Target, the probable leucocin-A immunity protein of Leuconostoc gelidum: MRKNNILLDDAKIYTNKLYLLLIDRKDDAGYGDICDVLFQVSKKLDSTKNVEALINRLVNYIRITASTNRIKFSKDEEAVIIELGVIGQKAGLNGQYMADFSDKSQFYSIFER

Starting antibody Fv, with heavy (HC) and light (LC) chains each numbered sequentially: VH: QVQLQESGPGLVKPSQTLSLTCSFSGFSFSTDVVVVGWIRQPSGKGLEWLAHINTLDKKYYNPSLKSRLTISKDTSKNQVSLKITSVTAADTAVYFCAHIGVIPQALEYWGQGTLVTVSS VL: DIQMTQSTSSLSASVGDRVTITCRASQSISDYLNWYQQKPGKAVKLLIYYADDLQSGVPSRFSGSGSGTDYTLTISSLQQEDFATYFCQQYYSTSYTFGQGTKLEIK

Predicted starting complex, target first:
């Protein structure tokens, strides 16, 4: 009970903080895609049944997108991504989600019409 | 729970510097990821965004006024300040501060506003 | 700067009417649009964010719609307390801009 509230609060804090760090570069390759996904994840945080799994998918997306676009995060950006990774690691094993972590569409609510 | 209150001089003479303070409660720069900004409204006219500052101390200014504006925060006092240099009658307006969301960027909570008149 | 245009400066309507207020951006703003309500002597209220998401505590008779450059605020059954001035605002750029406002008056 208290543990879930703390994880949700931390997920919101670090998602918002990373958004603030990256938003000025949203027009640069890869940064816009990461900012869009941060926006969509933030919208879902209050309604998701599994914060840790959502954040794990977010971090995997961020890491792959950065690698694909040759993004080198600043020290401050990297620190926030690491904190998100700590939250996401608590998801445990969802064996197949790592194979599809480059797909941006997983973060859009296409089934919530 | 979130409350913001503006304070200012009421009357300022042309060419002087206008100083405004926003005092707030219900959130803090030390514990929260937040944005606080300033908006003004001349009498009978629309709203004009002036500046905002966030927890990371990043500052954003209206480009048309940027050379005259300075925004700063005092985390220990829960205050944000705005200075406008070289004021003219065109700076006469009601000045609002607001709590701005990060995602989405919406002006979620506004102060009641404070009138500043620039007159000789 | 991205200009926001509310082509109608005032509207007259009666209690119970369906009212629409429009807002046009000078370029596509990707749904990064908010709606506000202003009444004399009261704090400005956020009504709608991200084009169509209703702010907590706002009555369900308010709704937002639109995309790209064209956005609409709808009040499905106007109430006495809804007579106010309504502003749109974009946050697509870091330089926020507001529409001029639409004053909703009793017919």
């Amino acid at each position: 009970m208290r543990k879930n509230n703390i994880l949700l609060d931390d997920a919101k804090i670090y998602t918002n903080k990373l958004y603030l760090l990256l938003i000025d570069r949203k027009d640069d390759a890869g940064y816009g895609d990461i900012c869009d996904v941060l926006f969509q994840v933030s919208k879902k945080l209050d309604s998701t049944k599994n914060v840790e799994a959502l954040i794990n998918r977010l971090v995997n997306y961020i890491r792959i997108t950065a690698s694909t676009n040759r993004i080198k995060f600043s020290k401050d950006e990297e620190a926030v991504i690491i904190e998100l990774g700590v939250i996401g690691q608590k998801a445990g094993l969802n064996g197949q989600y790592m194979a599809d972590f480059s797909d941006k569409s997983q973060f859009y609510s296409i089934f919530e019409r | 729970q979130v409350q913001l209150q503006e304070s200012g001089p009421g009357l300022v003479k042309p060419s002087q510097t206008l100083s405004l303070t926003c005092s707030f409660s219900g959130f803090s720069f030390s514990t929260d990821v937040v944005v606080v900004g300033w908006i003004r409204q001349p009498s009978g006219k629309g709203l004009e965004w002036l500046a905002h500052i966030n927890t990371l101390d990043k500052k954003y200014y209206n480009p048309s006024l940027k050379s005259r504006l300075t925004i700063s925060k005092d985390t220990s006092k829960n205050q944000v300040s705005l200075k406008i240099t070289s004021v003219t009658a065109a700076d006469t307006a009601v000045y609002f501060c607001a709590h701005i969301g990060v995602i989405p960027q919406a002006l979620e909570y506004w102060g009641q506003g404070t009138l500043v008149t620039v007159s000789s | 700067d991205i200009q926001m245009t509310q082509s109608t400066s005032s509207l007259s309507a009666s209690v119970g009417d369906r009212v629409t207020i429009t807002c046009r951006a000078s370029q596509s703003i990707s749904d990064y649009l908010n709606w506000y309500q202003q009444k004399p002597g009261k704090a400005v209220k956020l009504l709608i964010y991200y084009a169509d998401d209703l702010q907590s505590g706002v009555p369900s008779r308010f709704s937002g719609s639109g995309s790209g450059t064209d956005y609409t605020l709808t009040i499905s059954s106007l109430q006495q307390e809804d007579f106010a001035t309504y502003f749109c605002q974009q946050y697509y750029s870091t330089s926020y801009t507001f529409g001029q406002g639409t004053k909703l008056e009793i017919k």

All structures and outcomes here were computed by a model, and nothing was measured in the lab.

## Round 1: HC Y60H

HC Tyr60, in CDR-H2, lay against target Asp24 and hydrogen-bonded to it. With Y60H, the design came out level with the starting Fv in the prediction, so that Fv remained the baseline. Histidine kept the hydrogen bond, suggesting that a smaller polar ring could do the same job. Elsewhere, the salt bridge from LC Asp53 to target Lys43 was lost.

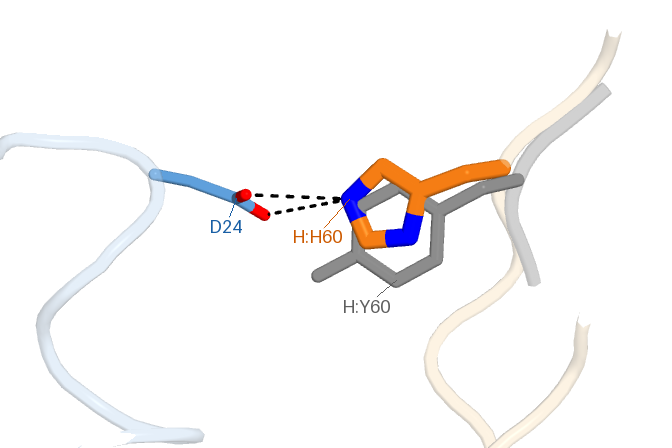
HC Y60H beside target Asp24, with the old side chain gray, the new one orange and the target blue. Throughout, dashed lines are the polar contacts of just the one model drawn; the discussion ignores those that don't recur across predictions.

## Round 2: HC N54F/LC Y91V

HC Asn54, in CDR-H2, rested on target Leu20, while LC Tyr91, in CDR-L3, only grazed target Phe39. The double mutant was a far poorer predicted binder and was dropped. The model could not place it reliably on the target. A rigid phenyl ring may have been too bulky beside target Leu20, but this round did not separate the two mutations.

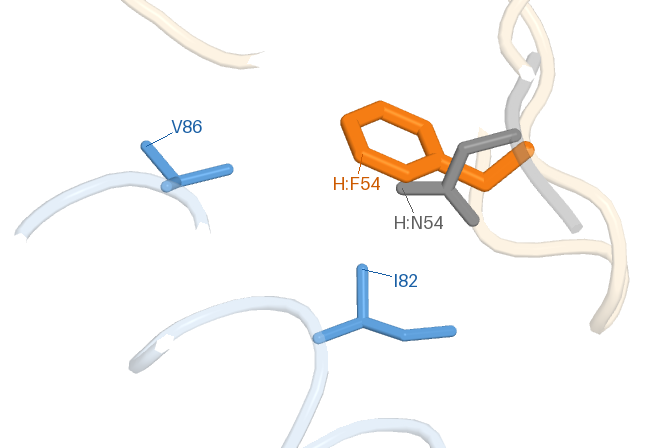
HC N54F with target Ile82 and Val86, the old binder overlaid on the new pose.

## Round 3: LC Y32W

Y32W enlarged the ring of LC Tyr32, a CDR-L1 residue touching target Phe39. By the model, binding was about as likely as before, and the baseline stood. Tryptophan lay against target Ile23 and Lys26 instead, HC Ile103 reached target Asn16, and LC Tyr50 hydrogen-bonded to target Arg113. The larger ring seemed to trade one packing surface for another of similar worth.

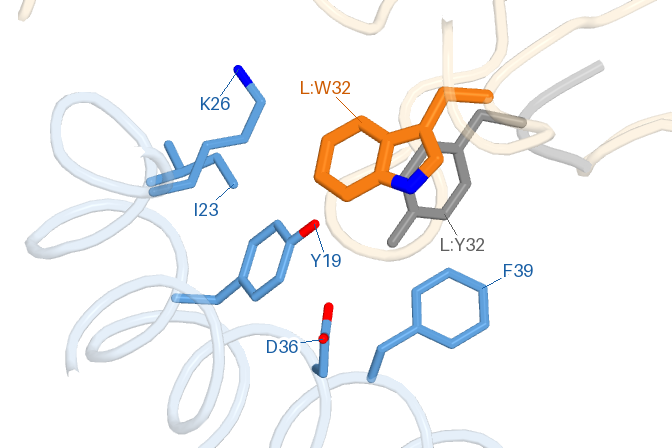
LC Y32W among target Tyr19, Ile23, Lys26, Asp36 and Phe39.

## Round 4: HC Q105L

HC Gln105, in CDR-H3, made only glancing contact with target Tyr19 and Ile23. Q105L came out ahead in the prediction and became the baseline.

Leucine packed against both residues, probably because a nonpolar side chain suited this hydrophobic stretch of helix better than an amide did. Nearby, HC Ile103 gained target Asn16, LC Tyr49 met target Phe39, and LC Tyr32 left that ring and picked up target Lys26. HC Leu56 lost contact with target Leu20, and HC Lys58 lost its hydrogen bond to that residue's backbone.

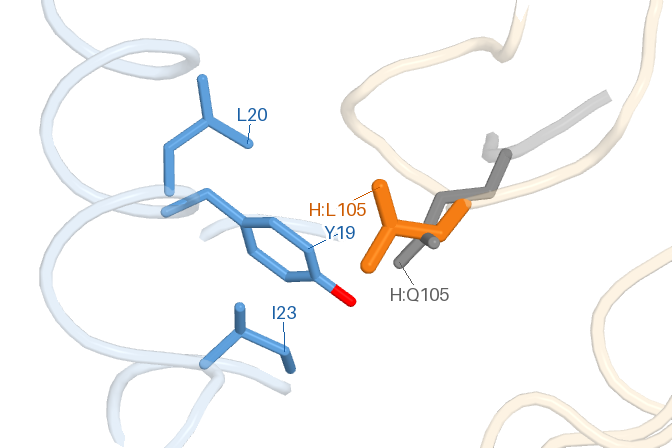
HC Q105L with target Tyr19, Leu20 and Ile23.

## Round 5: HC Y60H/P104I

This pair changed HC Tyr60, the partner of target Asp24, and HC Pro104, which sat against target Phe39 from CDR-H3. It fell far behind in the prediction and was discarded. No dependable binding geometry emerged. Since Y60H alone had been neutral on the earlier baseline, P104I was the likelier cause: proline restricts the backbone and may have held the loop in shape. It was never tried alone, however.

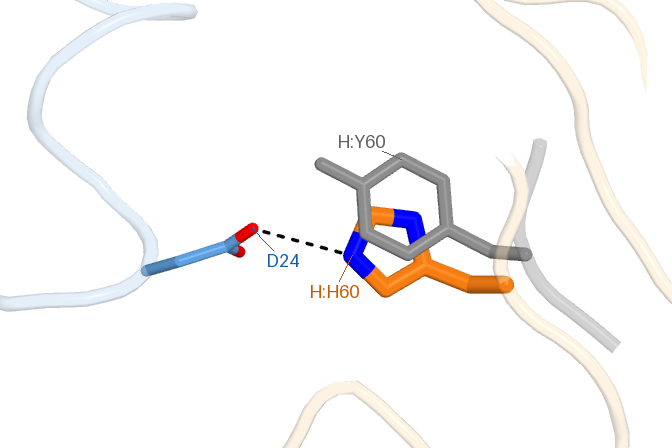
HC Y60H shown with target Asp24.

## Round 6: HC Y60K

Y60K put a flexible, positively charged side chain where HC Tyr60 had packed against and hydrogen-bonded to target Asp24. The mutant was much less likely to bind, by the model, and was not kept. Lysine did form a salt bridge with that aspartate, but HC Val33 lost target Ile13 and Lys17, and HC Leu105 lost target Tyr19. Given that histidine had been tolerated, a hydrogen-bonding ring may have steadied the interface in a way that a charge pair could not.

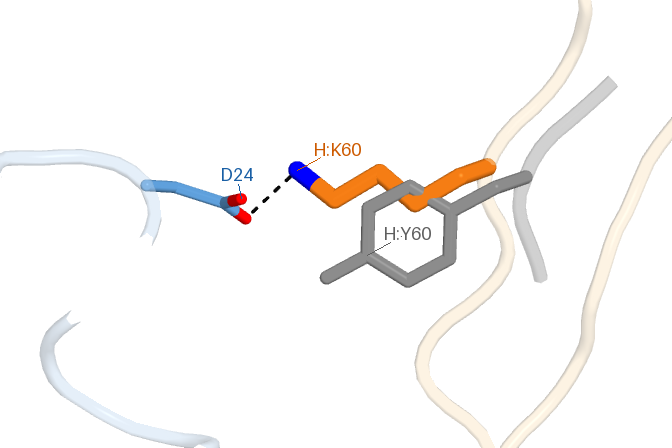
HC Y60K next to target Asp24.

## Round 7: HC V102W

HC Val102, in CDR-H3, nestled among target Asn16, Tyr19 and Leu20. V102W gave a much poorer predicted binder, leaving the baseline unchanged. The model found no convincing arrangement for the complex. Valine probably fitted a tight space against the helix that could not take an indole ring.

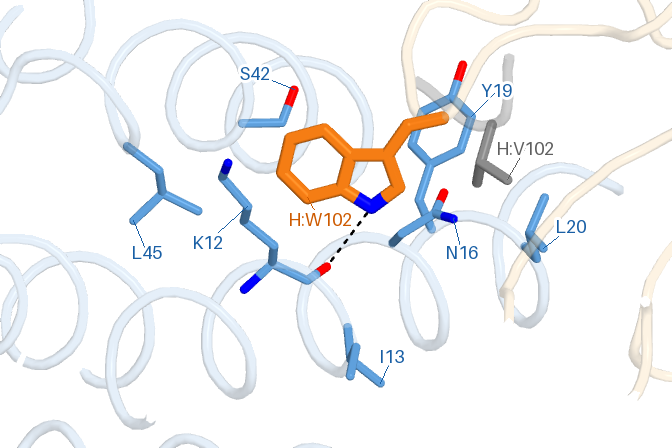
HC V102W with target Lys12, Ile13, Asn16, Tyr19, Leu20, Ser42 and Leu45.

## Round 8: LC Y50V

LC Tyr50, in CDR-L2, leaned on target Phe39. Y50V finished about even with the baseline in the prediction and was not adopted. Valine still touched the phenylalanine, so an aromatic ring appeared unnecessary here. LC Asp52 and Asp53 gained salt bridges to target Arg113, perhaps offsetting lost packing such as that of HC Leu105 on target Ile23.

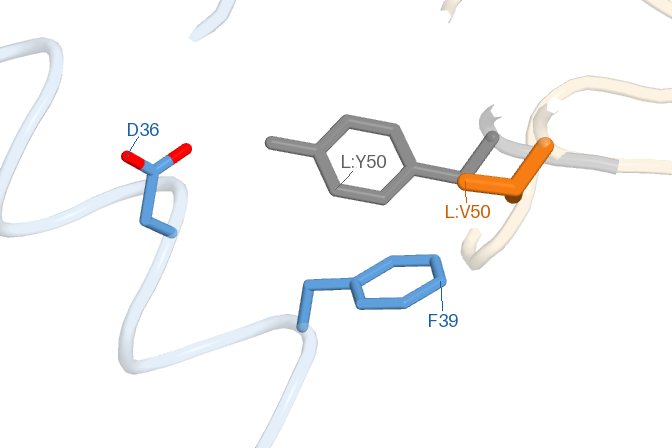
LC Y50V near target Asp36 and Phe39.

## Round 9: LC Y49L

Y49L altered LC Tyr49, a framework residue also in contact with target Phe39. The result was neither a better nor a poorer predicted binder, and tyrosine stayed. Leucine made no lasting target contact, and HC Leu105 lost target Tyr19, but LC Asp53 now touched target Phe39. With several binder residues around that ring, this one contact was apparently dispensable.

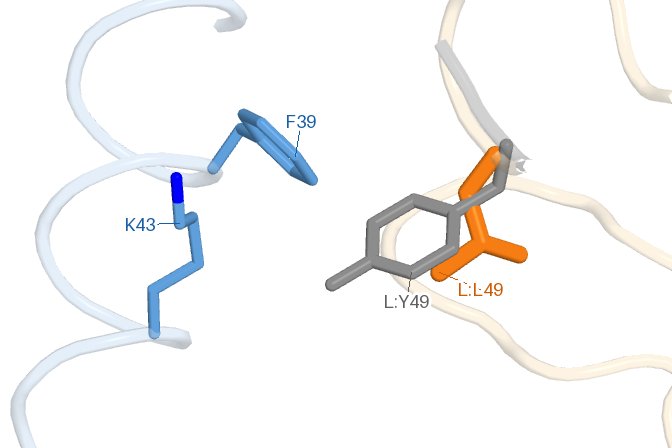
LC Y49L with target Phe39 and Lys43.

## Round 10: HC N54Y

N54Y placed an aromatic ring where HC Asn54 met target Leu20. It came out far behind in the prediction and was set aside. As in round 2, the binder's position on the target became uncertain. This time the mutation stood alone, which strengthened the inference that a broad, rigid ring fitted poorly at HC position 54.

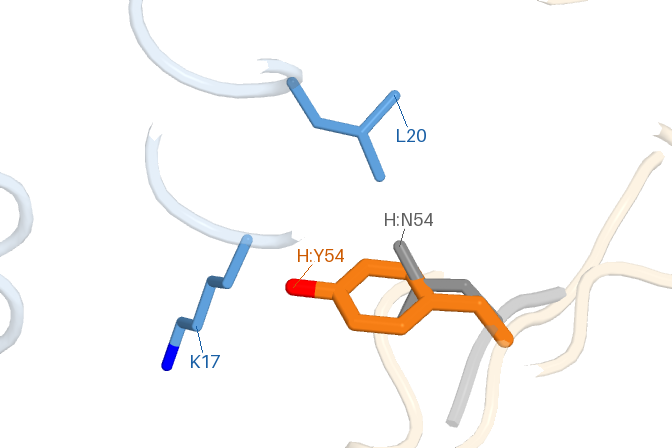
HC N54Y with target Lys17 and Leu20, the old binder overlaid on the new pose.

## Round 11: LC Y32R

In the baseline, LC Tyr32 lay against target Ile23 and Lys26. Y32R made the design less likely to bind, by the model, and was rejected. Arginine formed a salt bridge with target Asp36 in place of that packing. Although some contacts appeared elsewhere, HC Ile103 lost target Tyr19, HC Leu105 lost target Ile23, and LC Tyr49 lost target Phe39. Together with the tolerated tryptophan, this suggested that aromatic packing was worth more here than a charge pair.

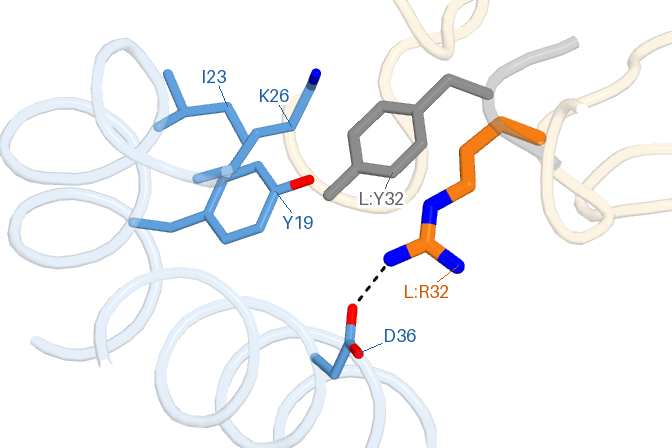
LC Y32R among target Tyr19, Ile23, Lys26 and Asp36.

## Round 12: LC D53N/Y96W

LC Asp53, in CDR-L2, held a salt bridge to target Lys43, whereas LC Tyr96, in CDR-L3, had no consistent target contact. D53N/Y96W was a better predicted binder, and both mutations entered the baseline.

Asparagine retained target Lys43 through a hydrogen bond, tryptophan found no regular partner on the target, and HC Leu105 lost its packing against target Tyr19 and Ile23. These contacts did not explain the gain, and neither mutation could be credited alone.

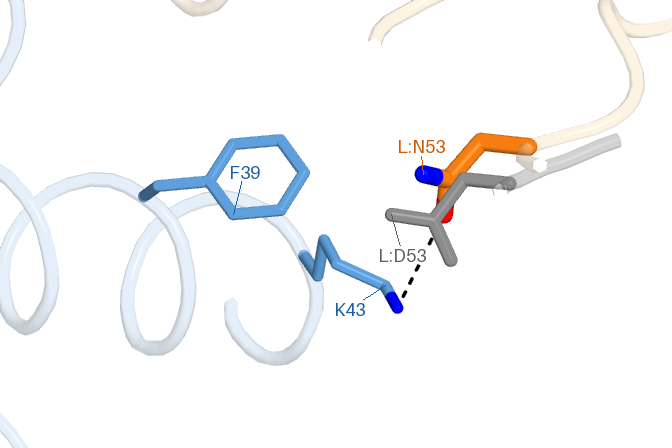
LC D53N beside target Phe39 and Lys43.

## Round 13: HC N54R

N54R introduced a long, charged side chain at HC Asn54, still in contact with target Leu20. The prediction was essentially unchanged, so asparagine was retained. Arginine kept that contact and formed a salt bridge with target Asp24, while HC Lys58 lost its own bridge to the same residue. One charge pair may simply have replaced another. Unlike the aromatic rings, arginine could presumably bend to fit the site.

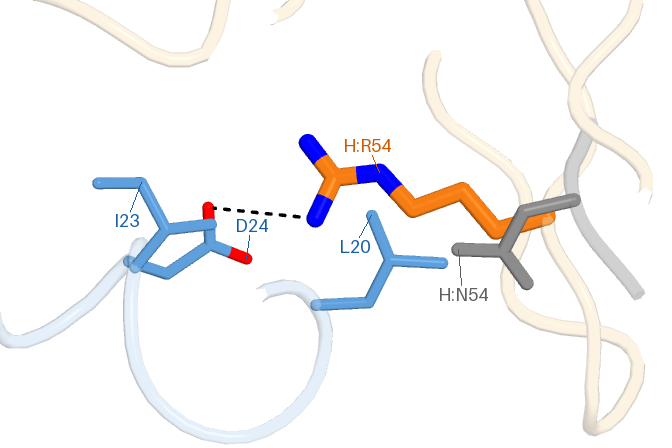
HC N54R with target Leu20, Ile23 and Asp24.

## Round 14: HC L107I

HC Leu107, in CDR-H3, had no persistent contact with the target. With L107I the design was more likely to bind, by the model, and the mutation was carried forward. Isoleucine made no such contact either, and the rest of the interface offered no explanation. Branching closer to the backbone might have helped set the loop's shape, but that was conjecture.

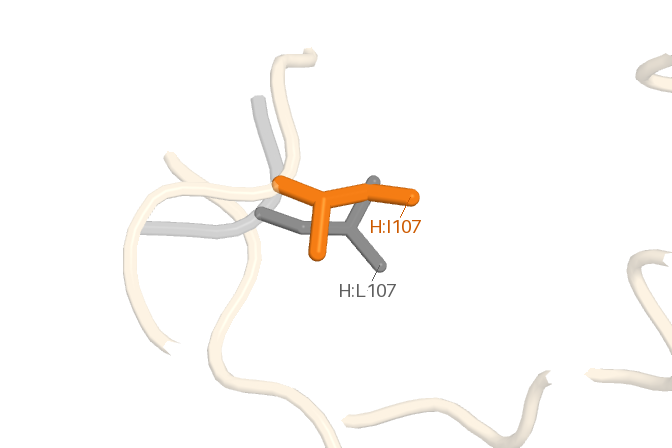
HC L107I, with no target residue near enough to be drawn.

## Round 15: HC K59I/LC I29V

Neither HC Lys59, in CDR-H2, nor LC Ile29, in CDR-L1, touched the target consistently. The double mutant roughly tied with the baseline in the prediction and was not taken up. The new side chains also stayed out of the interface, which probably accounted for the lack of effect.

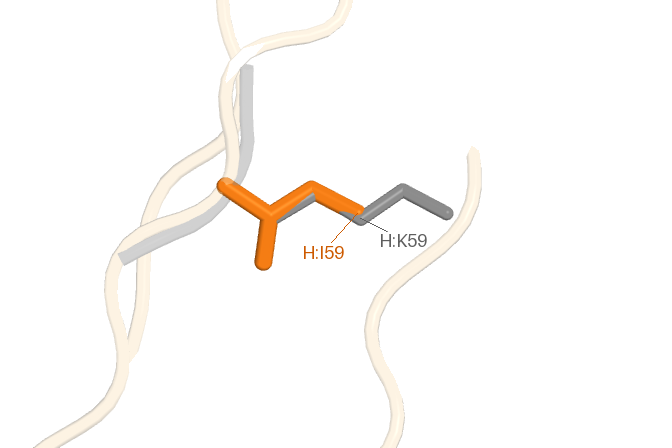
HC K59I, with no target residue within drawing range.

## Round 16: LC Y91S

Y91S removed the ring of LC Tyr91, which by now had no stable target contact. It yielded a comparable predicted binder, and the baseline was kept. Serine did not engage the target, though HC Val33 gained a contact with target Leu20. Tolerance of so small a residue here was further indirect evidence that HC N54F had caused the drop in round 2.

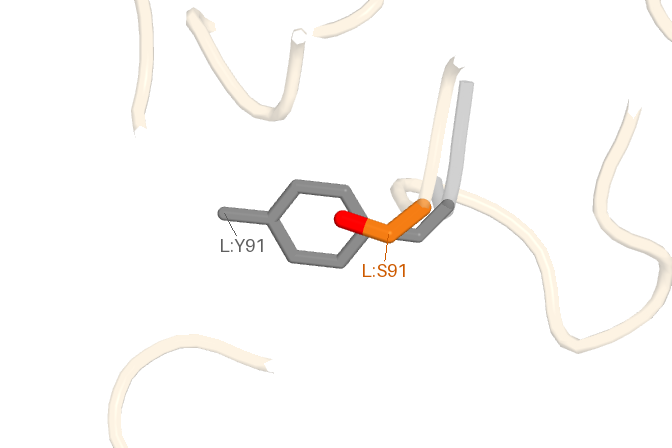
LC Y91S, with no target residue close enough to show.

## The final design and what the predictions favored

The best design was the baseline from round 14, carrying HC Q105L/L107I and LC D53N/Y96W. It came out far ahead of the starting Fv in the prediction, with a confidently modelled interface.

Final sequence: VH: QVQLQESGPGLVKPSQTLSLTCSFSGFSFSTDVVVVGWIRQPSGKGLEWLAHINTLDKKYYNPSLKSRLTISKDTSKNQVSLKITSVTAADTAVYFCAHIGVIPLAIEYWGQGTLVTVSS VL: DIQMTQSTSSLSASVGDRVTITCRASQSISDYLNWYQQKPGKAVKLLIYYADNLQSGVPSRFSGSGSGTDYTLTISSLQQEDFATYFCQQYYSTSWTFGQGTKLEIK

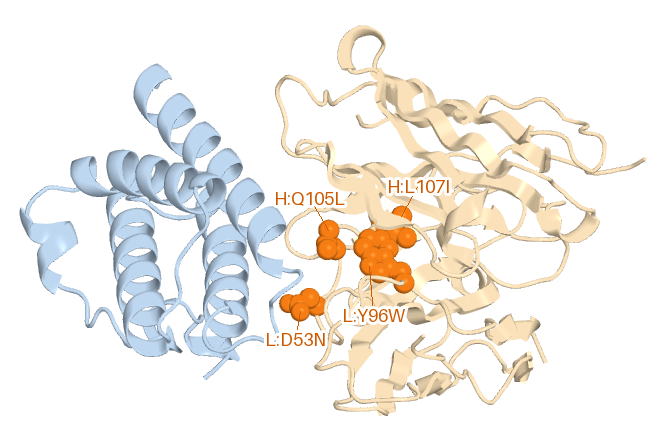
The final complex, with the target pale blue, the binder pale orange and the side chains that differ from the start as orange spheres.

The predictions favored compact, mostly nonpolar side chains against the target's helices. In CDR-H3, HC Val102 covered target Asn16 and Leu20, HC Ile103 spanned target Asn16, Tyr19, Phe39 and Ser42, and HC Pro104 met target Phe39. HC Val33, Asn54 and Leu56 extended the contact along the helix from target Ile13 to Leu21. Leucine was preferred to glutamine at HC 105, although its direct packing did not persist, and isoleucine to leucine at HC 107, away from the target.

Around this core, the model favored a hydrogen-bonding ring at HC 60 and a positive charge from HC Lys58, both directed at target Asp24. It also favored an aromatic residue at LC 32 against target Ile23 and Lys26. LC Tyr92 hydrogen-bonded to the target loop at Lys26 and Asp27. LC Asn53 did the same with target Lys43, its benefit seen only together with LC Trp96. The tyrosines at LC 49, 50 and 91 each tolerated a smaller replacement.

The changes to avoid, by the predictions, were large rings at HC 54 or 102, lysine at HC 60, arginine at LC 32 and probably the loss of HC Pro104. Where a new salt bridge came at the cost of a ring's packing, the design was a poorer predicted binder.